# Design review: an antibody Fv against an archaeal PadR regulator

Target, a PadR family transcriptional regulator from a Candidatus Bathyarchaeota archaeon: MDLLILVEISRTPLISGYDIIVAFQRKFNLFISPGTVYSTLYRLERDGLIRGEERKRKRVYILTSKGEEFVRRISILQENFNFILSKILVKAR

Starting Fv: VH: QVQLQESGGGLVNLGGSMTLSCVASGFDEDYYYDSWVRQTPEKTLELVAAINDKGSTTYYPDTLKGRVTISRDNAKKTLYLQMSSLNFEDTALYYCARRPWLSSYITYWGQGTTVTVSS VL: DIELTQSPPSLPVSLGDQVSISCRSSQSLESSNGYTLVHWYLQKPGQSPKLVIYKTFMRASGVPDRFSGSGSGTDFTLKISRVAAEDLGLYFCSQLHGGSITFGSGTKLEIK

Predicted starting complex, target first:
């Protein structure tokens, strides 16, 4: 959940929590409760990975420099894992 | 202690060529872009060239294409800028700069090396 | 081509003043939500530029809270609520577009 939300904010800076919910339904066919998305946004902001700004009566989000670093490190790990997994799956066939 | 240190500046003749170097030390080898940014005598800043950490992707402004080359030697942790057909507008303080991937802003600047084009 | 025009080019101040520096983009670079982000650097005499504000709103590490940034679309502002001597120097805005970084024309903050 955390990584999906952070990546969506990185692709669409100043995105609202509502727009994230809509994006998950449209892009991934995932129905996630608004409470789960908003609680995750509060936790990510408390942890310093995102910052909320008030804009015309809605809260929108951008990644902090810490959030950027978190996404970079996970992306490196995920790339390495996918490479290893592709070798395992090919061999198993 | 991260550091970017430029060298290779000096006096060059009109129509000549130059090569600048930038040595990086103390950095983690994460995803990033390196750039050469120059500051004119009028104090304006402009991008000269950019390159990714692997050296596989480069960028040049249209006004400089054809006479500027950025490259890197990762074994030496060194970034290079080669310029040819130098004119008076190339007189500037040349900075080496680094931004991490996902950052749209420069995080680290070198000290700069001055190039002066004279006739 | 994107141009960033700063105003004023020179801003004489007294210490303790509140000041604003403007950065205007020649065109808006839209994401899916239609927003462009800009960054602000301060260059003190004889020094390299240093990041002050990133992504329009965020203070860089170690930057005092008297610095704030705002703006959207093509118009962006850096504010300093009480100018200190260490705030004097040359300010640049910047943005990234298509792999290229564009810098603003510069604003010199100096004592009257």
């Amino acid at each position: 959940m955390d990584l999906l939300i952070l990546v969506e904010i990185s692709r669409t800076p100043l995105i609202s929590g509502y727009d994230i919910i809509v994006a998950f339904q449209r892009k991934f066919n995932l129905f996630i409760s608004p409470g789960t998305v908003y609680s995750t946004l509060y936790r990510l902001e408390r942890d310093g990975l995102i910052r909320g700004e008030e804009r015309k009566r809605k809260r929108v989000y951008i990644l902090t420099s810490k959030g950027e670093e978190f996404v970079r490190r996970i992306s490196i790990l995920q790339e390495n894992f996918n490479f290893i997994l592709s070798k395992i799956l090919v061999k198993a066939r | 202690q991260v550091q970017l240190q430029e060298s290779g500046g000096g006096l060059v003749n009109l129509g000549g060529s130059m090569t600048l170097s930038c040595v990086a030390s103390g950095f983690d080898e994460d995803y990033y872009y390196d750039s050469w940014v120059r500051q004119t005598p009028e104090k304006t800043l402009e991008l000269v060239a950019a390159i990714n950490d692997k050296g596989s992707t480069t960028y040049y402004p249209d006004t400089l294409k054809g006479r500027v080359t950025i490259s890197r030697d990762n074994a030496k942790k060194t970034l290079y800028l080669q310029m040819s057909s130098l004119n008076f507008e190339d007189t500037a303080l040349y900075y080496c700069a680094r931004r991490p991937w996902l950052s749209s802003y420069i995080t680290y600047w070198g000290q700069g090396t001055t190039v002066t084009v004279s006739s | 081509d994107i141009e960033l025009t700063q105003s004023p080019p020179s801003l004489p101040v007294s210490l303790g003043d509140q000041v604003s520096i403007s950065c205007r983009s020649s065109q808006s670079l839209e994401s899916s939500n239609g927003y462009t982000l800009v960054h602000w650097y301060l260059q003190k005499p004889g020094q390299s530029p240093k990041l002050v504000i990133y992504k329009t709103f965020m203070r860089a590490s170690g930057v005092p809270d008297r610095f704030s940034g705002s703006g959207s679309g093509t118009d962006f502002t850096l504010k300093i609520s009480r100018v200190a001597a260490e705030d004097l120097g040359l300010y640049f805005c910047s943005q990234l577009h298509g792999g290229s970084i564009t810098f603003g024309s510069g604003t010199k903050l100096e004592i009257k």

Binder residues are marked HC (heavy chain) or LC (light chain), and unmarked residues are the target's. Numbering is sequential along each chain.

The site pairs a helical face with neighboring strands and loops. HC CDR3 lies against E68, V71, R72 and S75. LC CDR2 and the adjoining framework cover R51, E53 and I62 through S65 and also reach E68, while LC CDR1 rests on L14. All structures and outcomes here come from computation, not from experiment.

## LC S31K/S32H/M58Y

The serines have no stable target contact, while LC M58 lies against R51, I62 and T64. These mutations are expected to lower affinity sharply. No reliable complex emerges. A rigid ring may fit poorly where methionine sits, though the CDR1 changes could also be responsible.

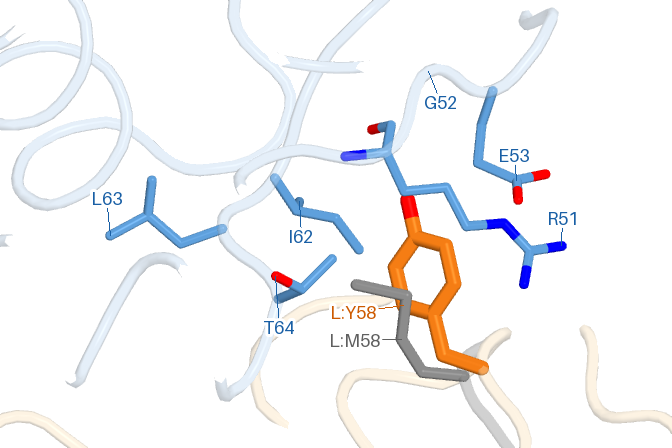
LC M58Y overlaid on the earlier pose, with the old side chain gray, the new one orange, and target residues including R51, I62 and T64 blue. These views use one predicted model apiece and draw its polar contacts as dashes; a bond that most other predictions lack is treated as absent in the text.

## HC Y31M and LC N33M/Y35E

HC Y31 touches I76 and hydrogen-bonds to E79, LC N33 grazes T12 and P13, and LC Y35 rests on L14. The predicted verdict is a large loss. The binding mode becomes uncertain, perhaps partly because glutamate is a poor partner for hydrophobic L14.

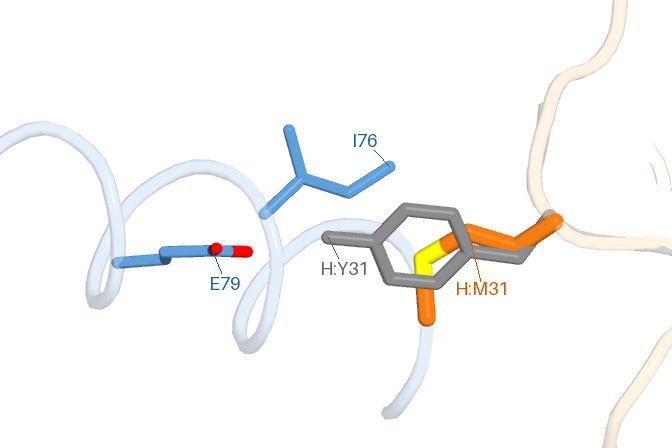
HC Y31M overlaid on the earlier pose, near I76 and E79.

## HC D28E and LC Y54S/K55R

HC D28 has no consistent partner. LC Y54 covers T64 and S65 and hydrogen-bonds to the S65 backbone, while LC K55 bonds to the L63 backbone and forms a salt bridge with E68. With these installed, the Fv is predicted to be a far inferior binder. Its placement is unresolved. Serine probably lacks tyrosine's reach, and arginine keeps the charge but alters the bonding geometry.

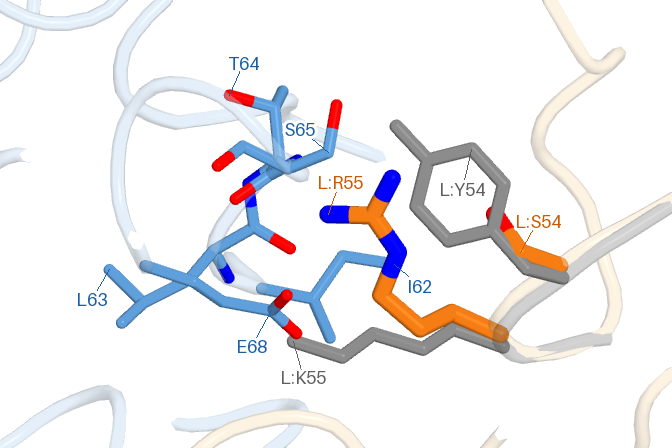
LC Y54S/K55R overlaid on the earlier pose, near L63, S65 and E68.

## HC D28A and LC Y54L/F57E

Alongside the unengaged HC D28, this mutant replaces the LC Y54 ring on T64 and S65 and the LC F57 ring on E53. The computed effect on binding is a large reduction. No dependable pose results. Leucine's inability to replace the tyrosine hydrogen bond may contribute.

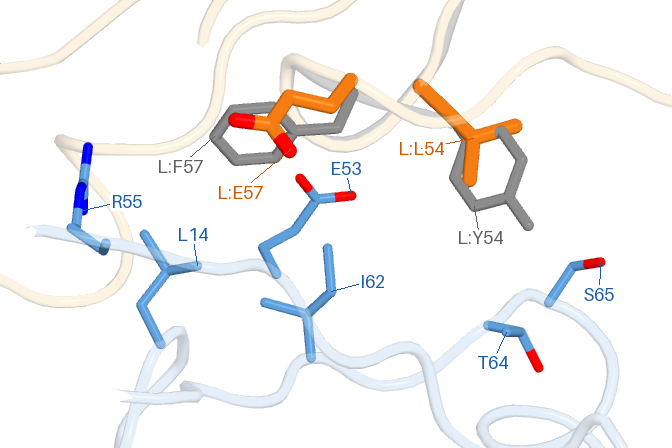
LC Y54L/F57E overlaid on the earlier pose, near E53, T64 and S65.

## HC D30E/P100Y and LC N33T

HC P100 sits against R72. HC D30 only brushes I76, as LC N33 does T12 and P13. Introducing these mutations is predicted to weaken binding greatly. The complex is poorly defined, possibly because CDR3 needs proline to hold its shape.

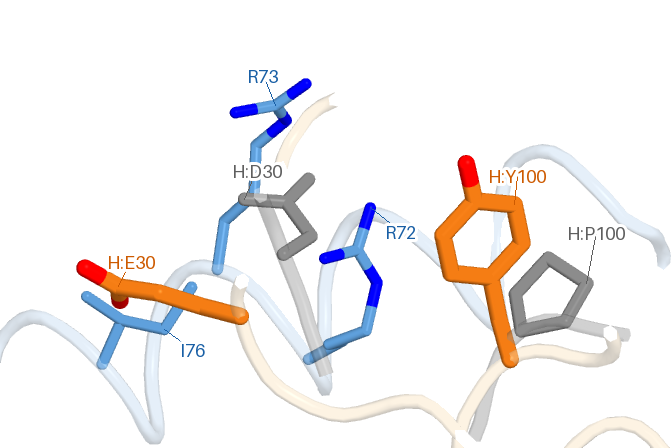
HC D30E/P100Y with R72, R73 and I76.

## HC L102R and LC S31D/S32R

HC L102 nestles against E68, V71 and R72, and the serines have no lasting contact. Affinity is expected to fall steeply. The Fv finds no convincing position. Arginine plausibly spoils the nonpolar contact with V71 and repels R72.

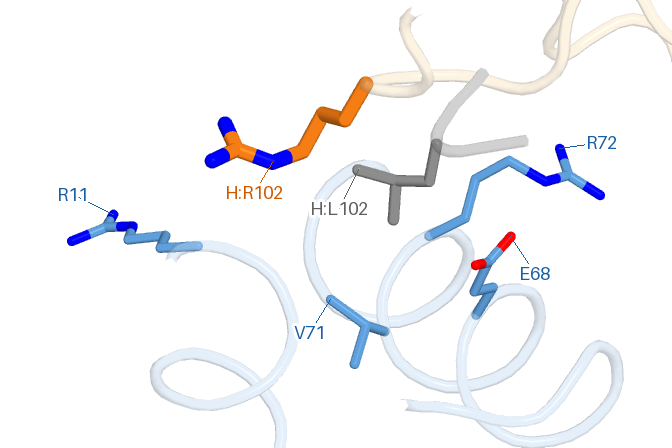
HC L102R with E68, V71 and R72.

## HC D30Y and LC Y35I/M58L

HC D30 grazes I76, LC Y35 touches L14, and LC M58 contacts R51, I62 and T64. The predicted verdict is a large gain, and this mutant replaces the start as the best design so far.

HC Y30 lies against E69, R72 and R73 and hydrogen-bonds to E69 and R73. LC I35 keeps L14, and LC L58 keeps R51 and I62. The new hold on the helix is the likeliest explanation, although no mutation is tested alone. One possible cost is that HC D28 now sits near the like-charged E69.

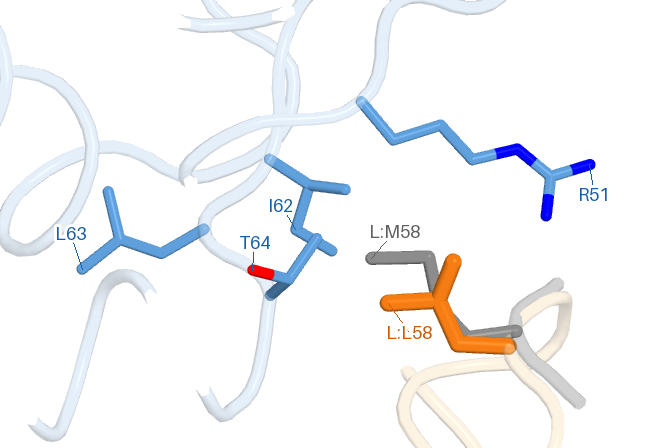
LC M58L with R51, I62 and T64.

## HC D28N/Y31K/Y105L

HC D28, though near E69, forms a salt bridge with R73. HC Y31 contacts I76 and E79, and HC Y105 both touches and hydrogen-bonds to E68. The result is modelled as an inferior binder to the best design so far. None of the replacements holds a stable contact, and HC S103 loses its hydrogen bonds to E68 and R72, suggesting a loosened polar network around E68.

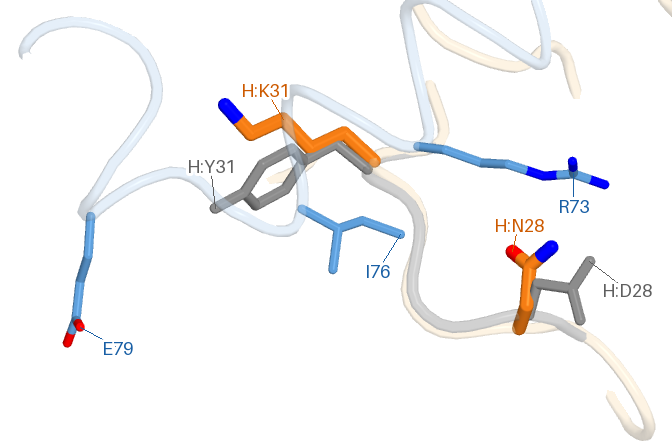
HC D28N/Y31K with R73, I76 and E79.

## HC E29G and LC L37V/Y54R

HC E29 skims I76, LC L37 now touches P13 and I62, and LC Y54 covers T64 while bonding to the backbone and side chain of S65. The computed effect on binding is a steep reduction. No trustworthy pose remains. Losing the tyrosine is a likely cause, though a shorter valine or a flexible glycine could contribute.

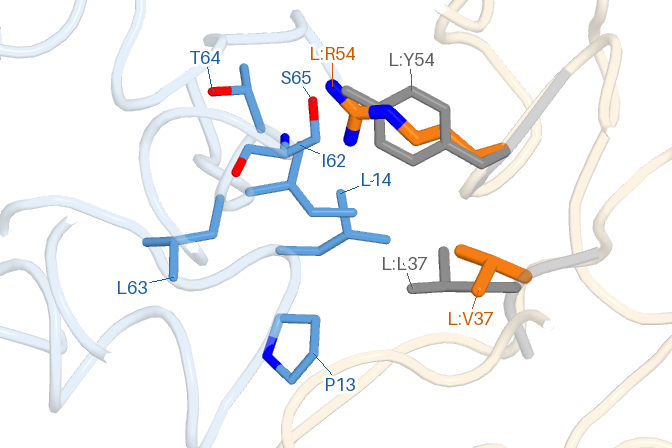
LC L37V/Y54R overlaid on the earlier pose, near P13, I62, T64 and S65.

## HC Y105T and LC I35F/F57S

HC Y105 bonds to E68, LC I35 rests on L14, and LC F57 now only brushes R51 and E53. Introducing this set is predicted to lower binding severely. The new contacts cannot be assigned, but threonine is probably too short to reach E68.

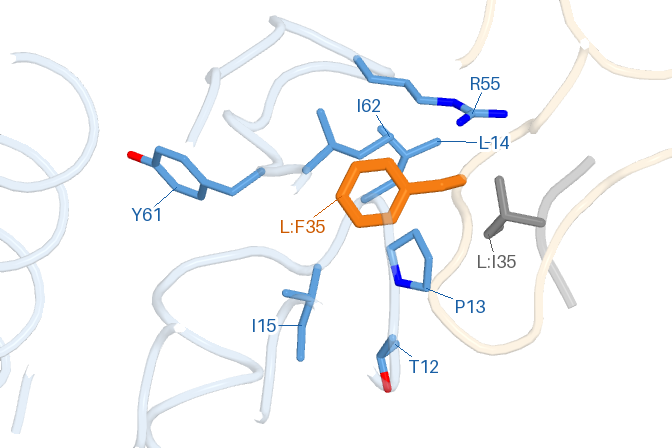
LC I35F overlaid on the earlier pose, near P13 and L14.

## HC Y105R and LC Y54T/K55W

HC Y105 and LC K55 converge on E68, and LC Y54 and LC K55 together span I62 through S65. These mutations are expected to cut affinity sharply. The pose is unreliable. Tryptophan cannot form lysine's salt bridge, and the added arginine apparently does not compensate.

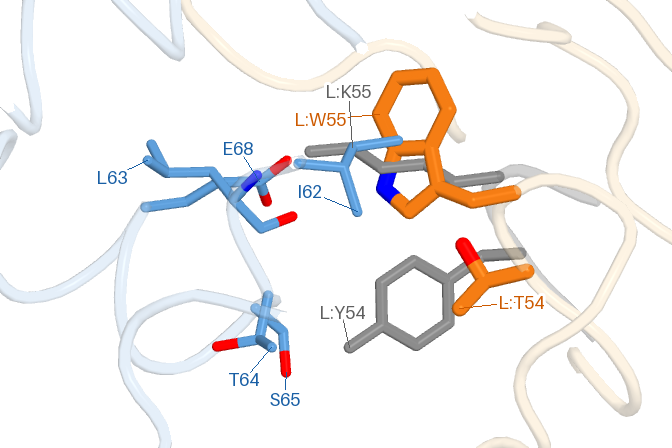
LC Y54T/K55W overlaid on the earlier pose, near L63, S65 and E68.

## HC W101F and LC L58M

HC W101 lies on R72 and S75, with a backbone hydrogen bond to R72, and LC L58 touches R51 and I62. The predicted verdict is a loss. HC F101 keeps only the packing against R72, whereas LC M58 retains leucine's partners, so the smaller ring is the likelier cause.

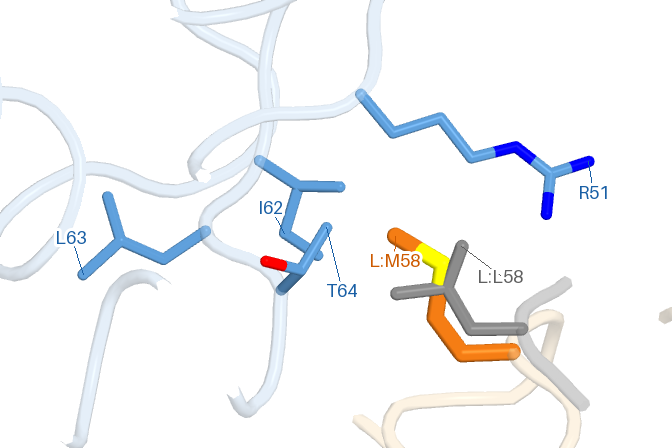
LC L58M with R51 and I62.

## HC E29V and LC F57Y

Both original residues make only glancing contact, HC E29 with I76 and LC F57 with R51 and E53. With this pair installed, the Fv is predicted to be a much poorer binder. No credible complex forms in the model, and such light contacts do not explain why.

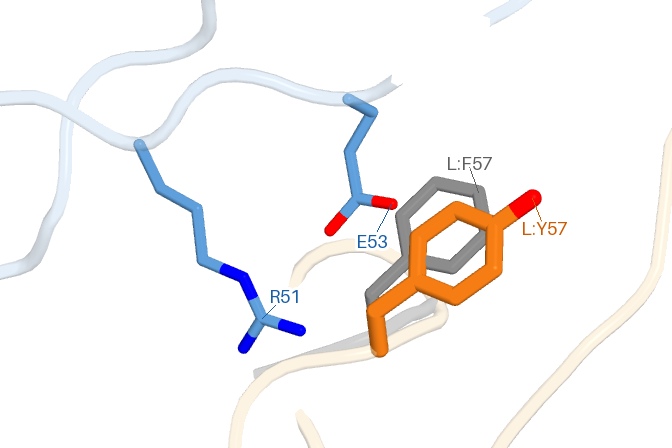
LC F57Y overlaid on the earlier pose, near R51 and E53.

## HC P100E/S103T and LC F57N

HC P100 abuts R72, HC S103 hydrogen-bonds to E68 and R72, and LC F57 skims R51 and E53. The modelled effect on binding is a large reduction. Placement is uncertain. Glutamate could in principle pair with R72, but removing proline and adding a branched threonine may distort CDR3.

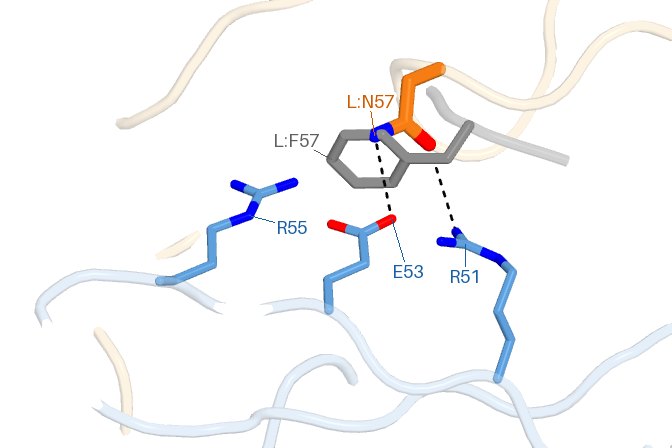
LC F57N with R51, E53 and R55.

## HC E29W and LC G98E

HC E29 grazes I76, and LC G98, in CDR3, has no stable contact. Introducing the pair is predicted to raise binding, making this the best design so far.

Neither new residue engages the target steadily, so the benefit is presumably indirect. HC W101 gains I76 and E79, and HC L102 gains R72. HC D28 loses both its unfavorable approach to E69 and its salt bridge with R73, and HC Y30 loses its bond to E69.

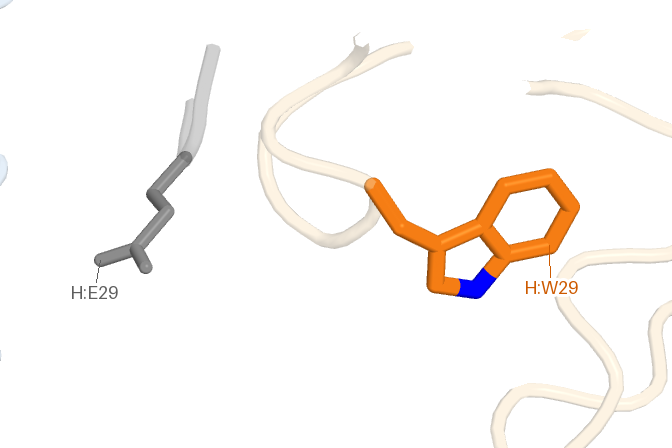
HC E29W with the earlier binder overlaid on the new pose and no target residue close enough to draw.

## HC D28T/W29D/Y31R

HC D28 and HC W29 lack steady partners, while HC Y31 touches I76 and now hydrogen-bonds to N80. These mutations are expected to raise affinity, and they are carried forward.

HC D29 brushes I76, and the other replacements make no stable contact. HC Y30 regains its bond to E69 and its packing on E69 and R72, while HC W101 gives up packing on R72, I76 and E79. CDR1 may now present HC Y30 better, though the contacts leave the cause unsettled.

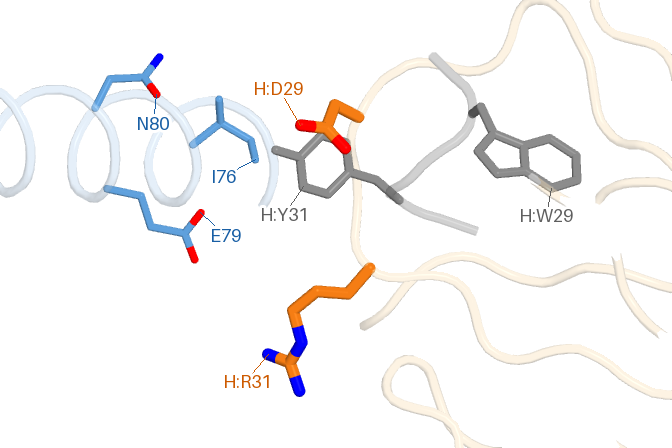
HC W29D/Y31R with I76, E79 and N80.

## HC L102F/Y105T and LC K55Y

All the original residues meet E68, with HC L102 also touching V71 and LC K55 bonding to the L63 backbone. The predicted verdict is a large loss. No reliable pose survives, plausibly because packing, hydrogen bonding and charge pairing at E68 are disturbed together.

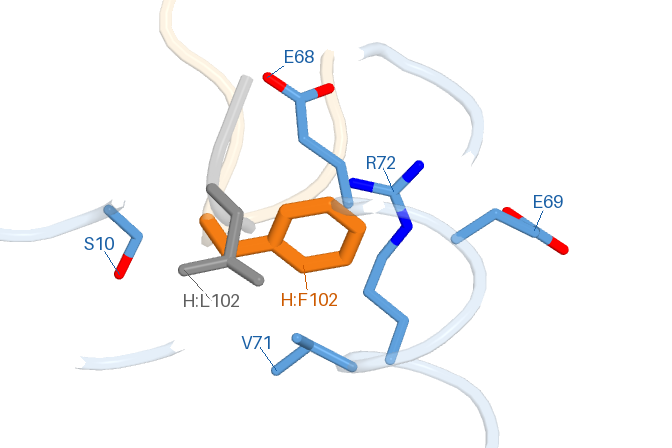
HC L102F overlaid on the earlier pose, near E68, V71 and R72.

## HC D28T/E29D/D30Y/Y31R and LC Y35I/M58L/G98E

The best design overall carries these mutations and is predicted to bind far better than the start, with a confidently modelled interface. It also shows a salt bridge from the unchanged LC E30 to R55.

Final Fv: VH: QVQLQESGGGLVNLGGSMTLSCVASGFTDYRYYDSWVRQTPEKTLELVAAINDKGSTTYYPDTLKGRVTISRDNAKKTLYLQMSSLNFEDTALYYCARRPWLSSYITYWGQGTTVTVSS VL: DIELTQSPPSLPVSLGDQVSISCRSSQSLESSNGITLVHWYLQKPGQSPKLVIYKTFLRASGVPDRFSGSGSGTDFTLKISRVAAEDLGLYFCSQLHEGSITFGSGTKLEIK

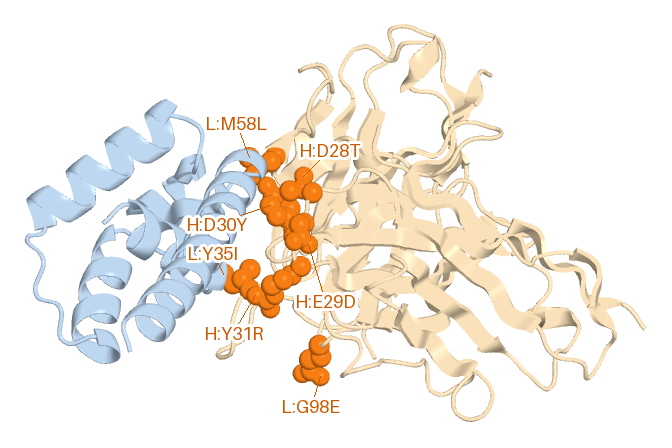
The final complex, with the target pale blue, the binder pale orange and side chains that differ from the start as orange spheres.

## What the target asks of a binder

The predictions favor surrounding E68 with hydroxyl groups from HC S103 and HC Y105 and a positive charge from LC K55. Along the same helical face, they favor proline at HC 100, a large aromatic at HC 101, leucine against V71 at HC 102, and a tyrosine at HC 30 that both packs and bonds to E69. On the adjoining surface, they favor LC Y54 across T64 and S65, with aliphatic side chains at LC 35 against L14 and at LC 58 against R51 and I62.

HC 28, 29 and 31 accept some substitutions, apparently acting through their neighbors. Changes to HC 100 through 103, HC Y105, LC Y54 and LC K55 are best avoided, as are changes to LC F57 despite its light contact, since every mutant altering them fares worse in the models. Because mutations always come in groups, each of these single-position preferences remains an inference.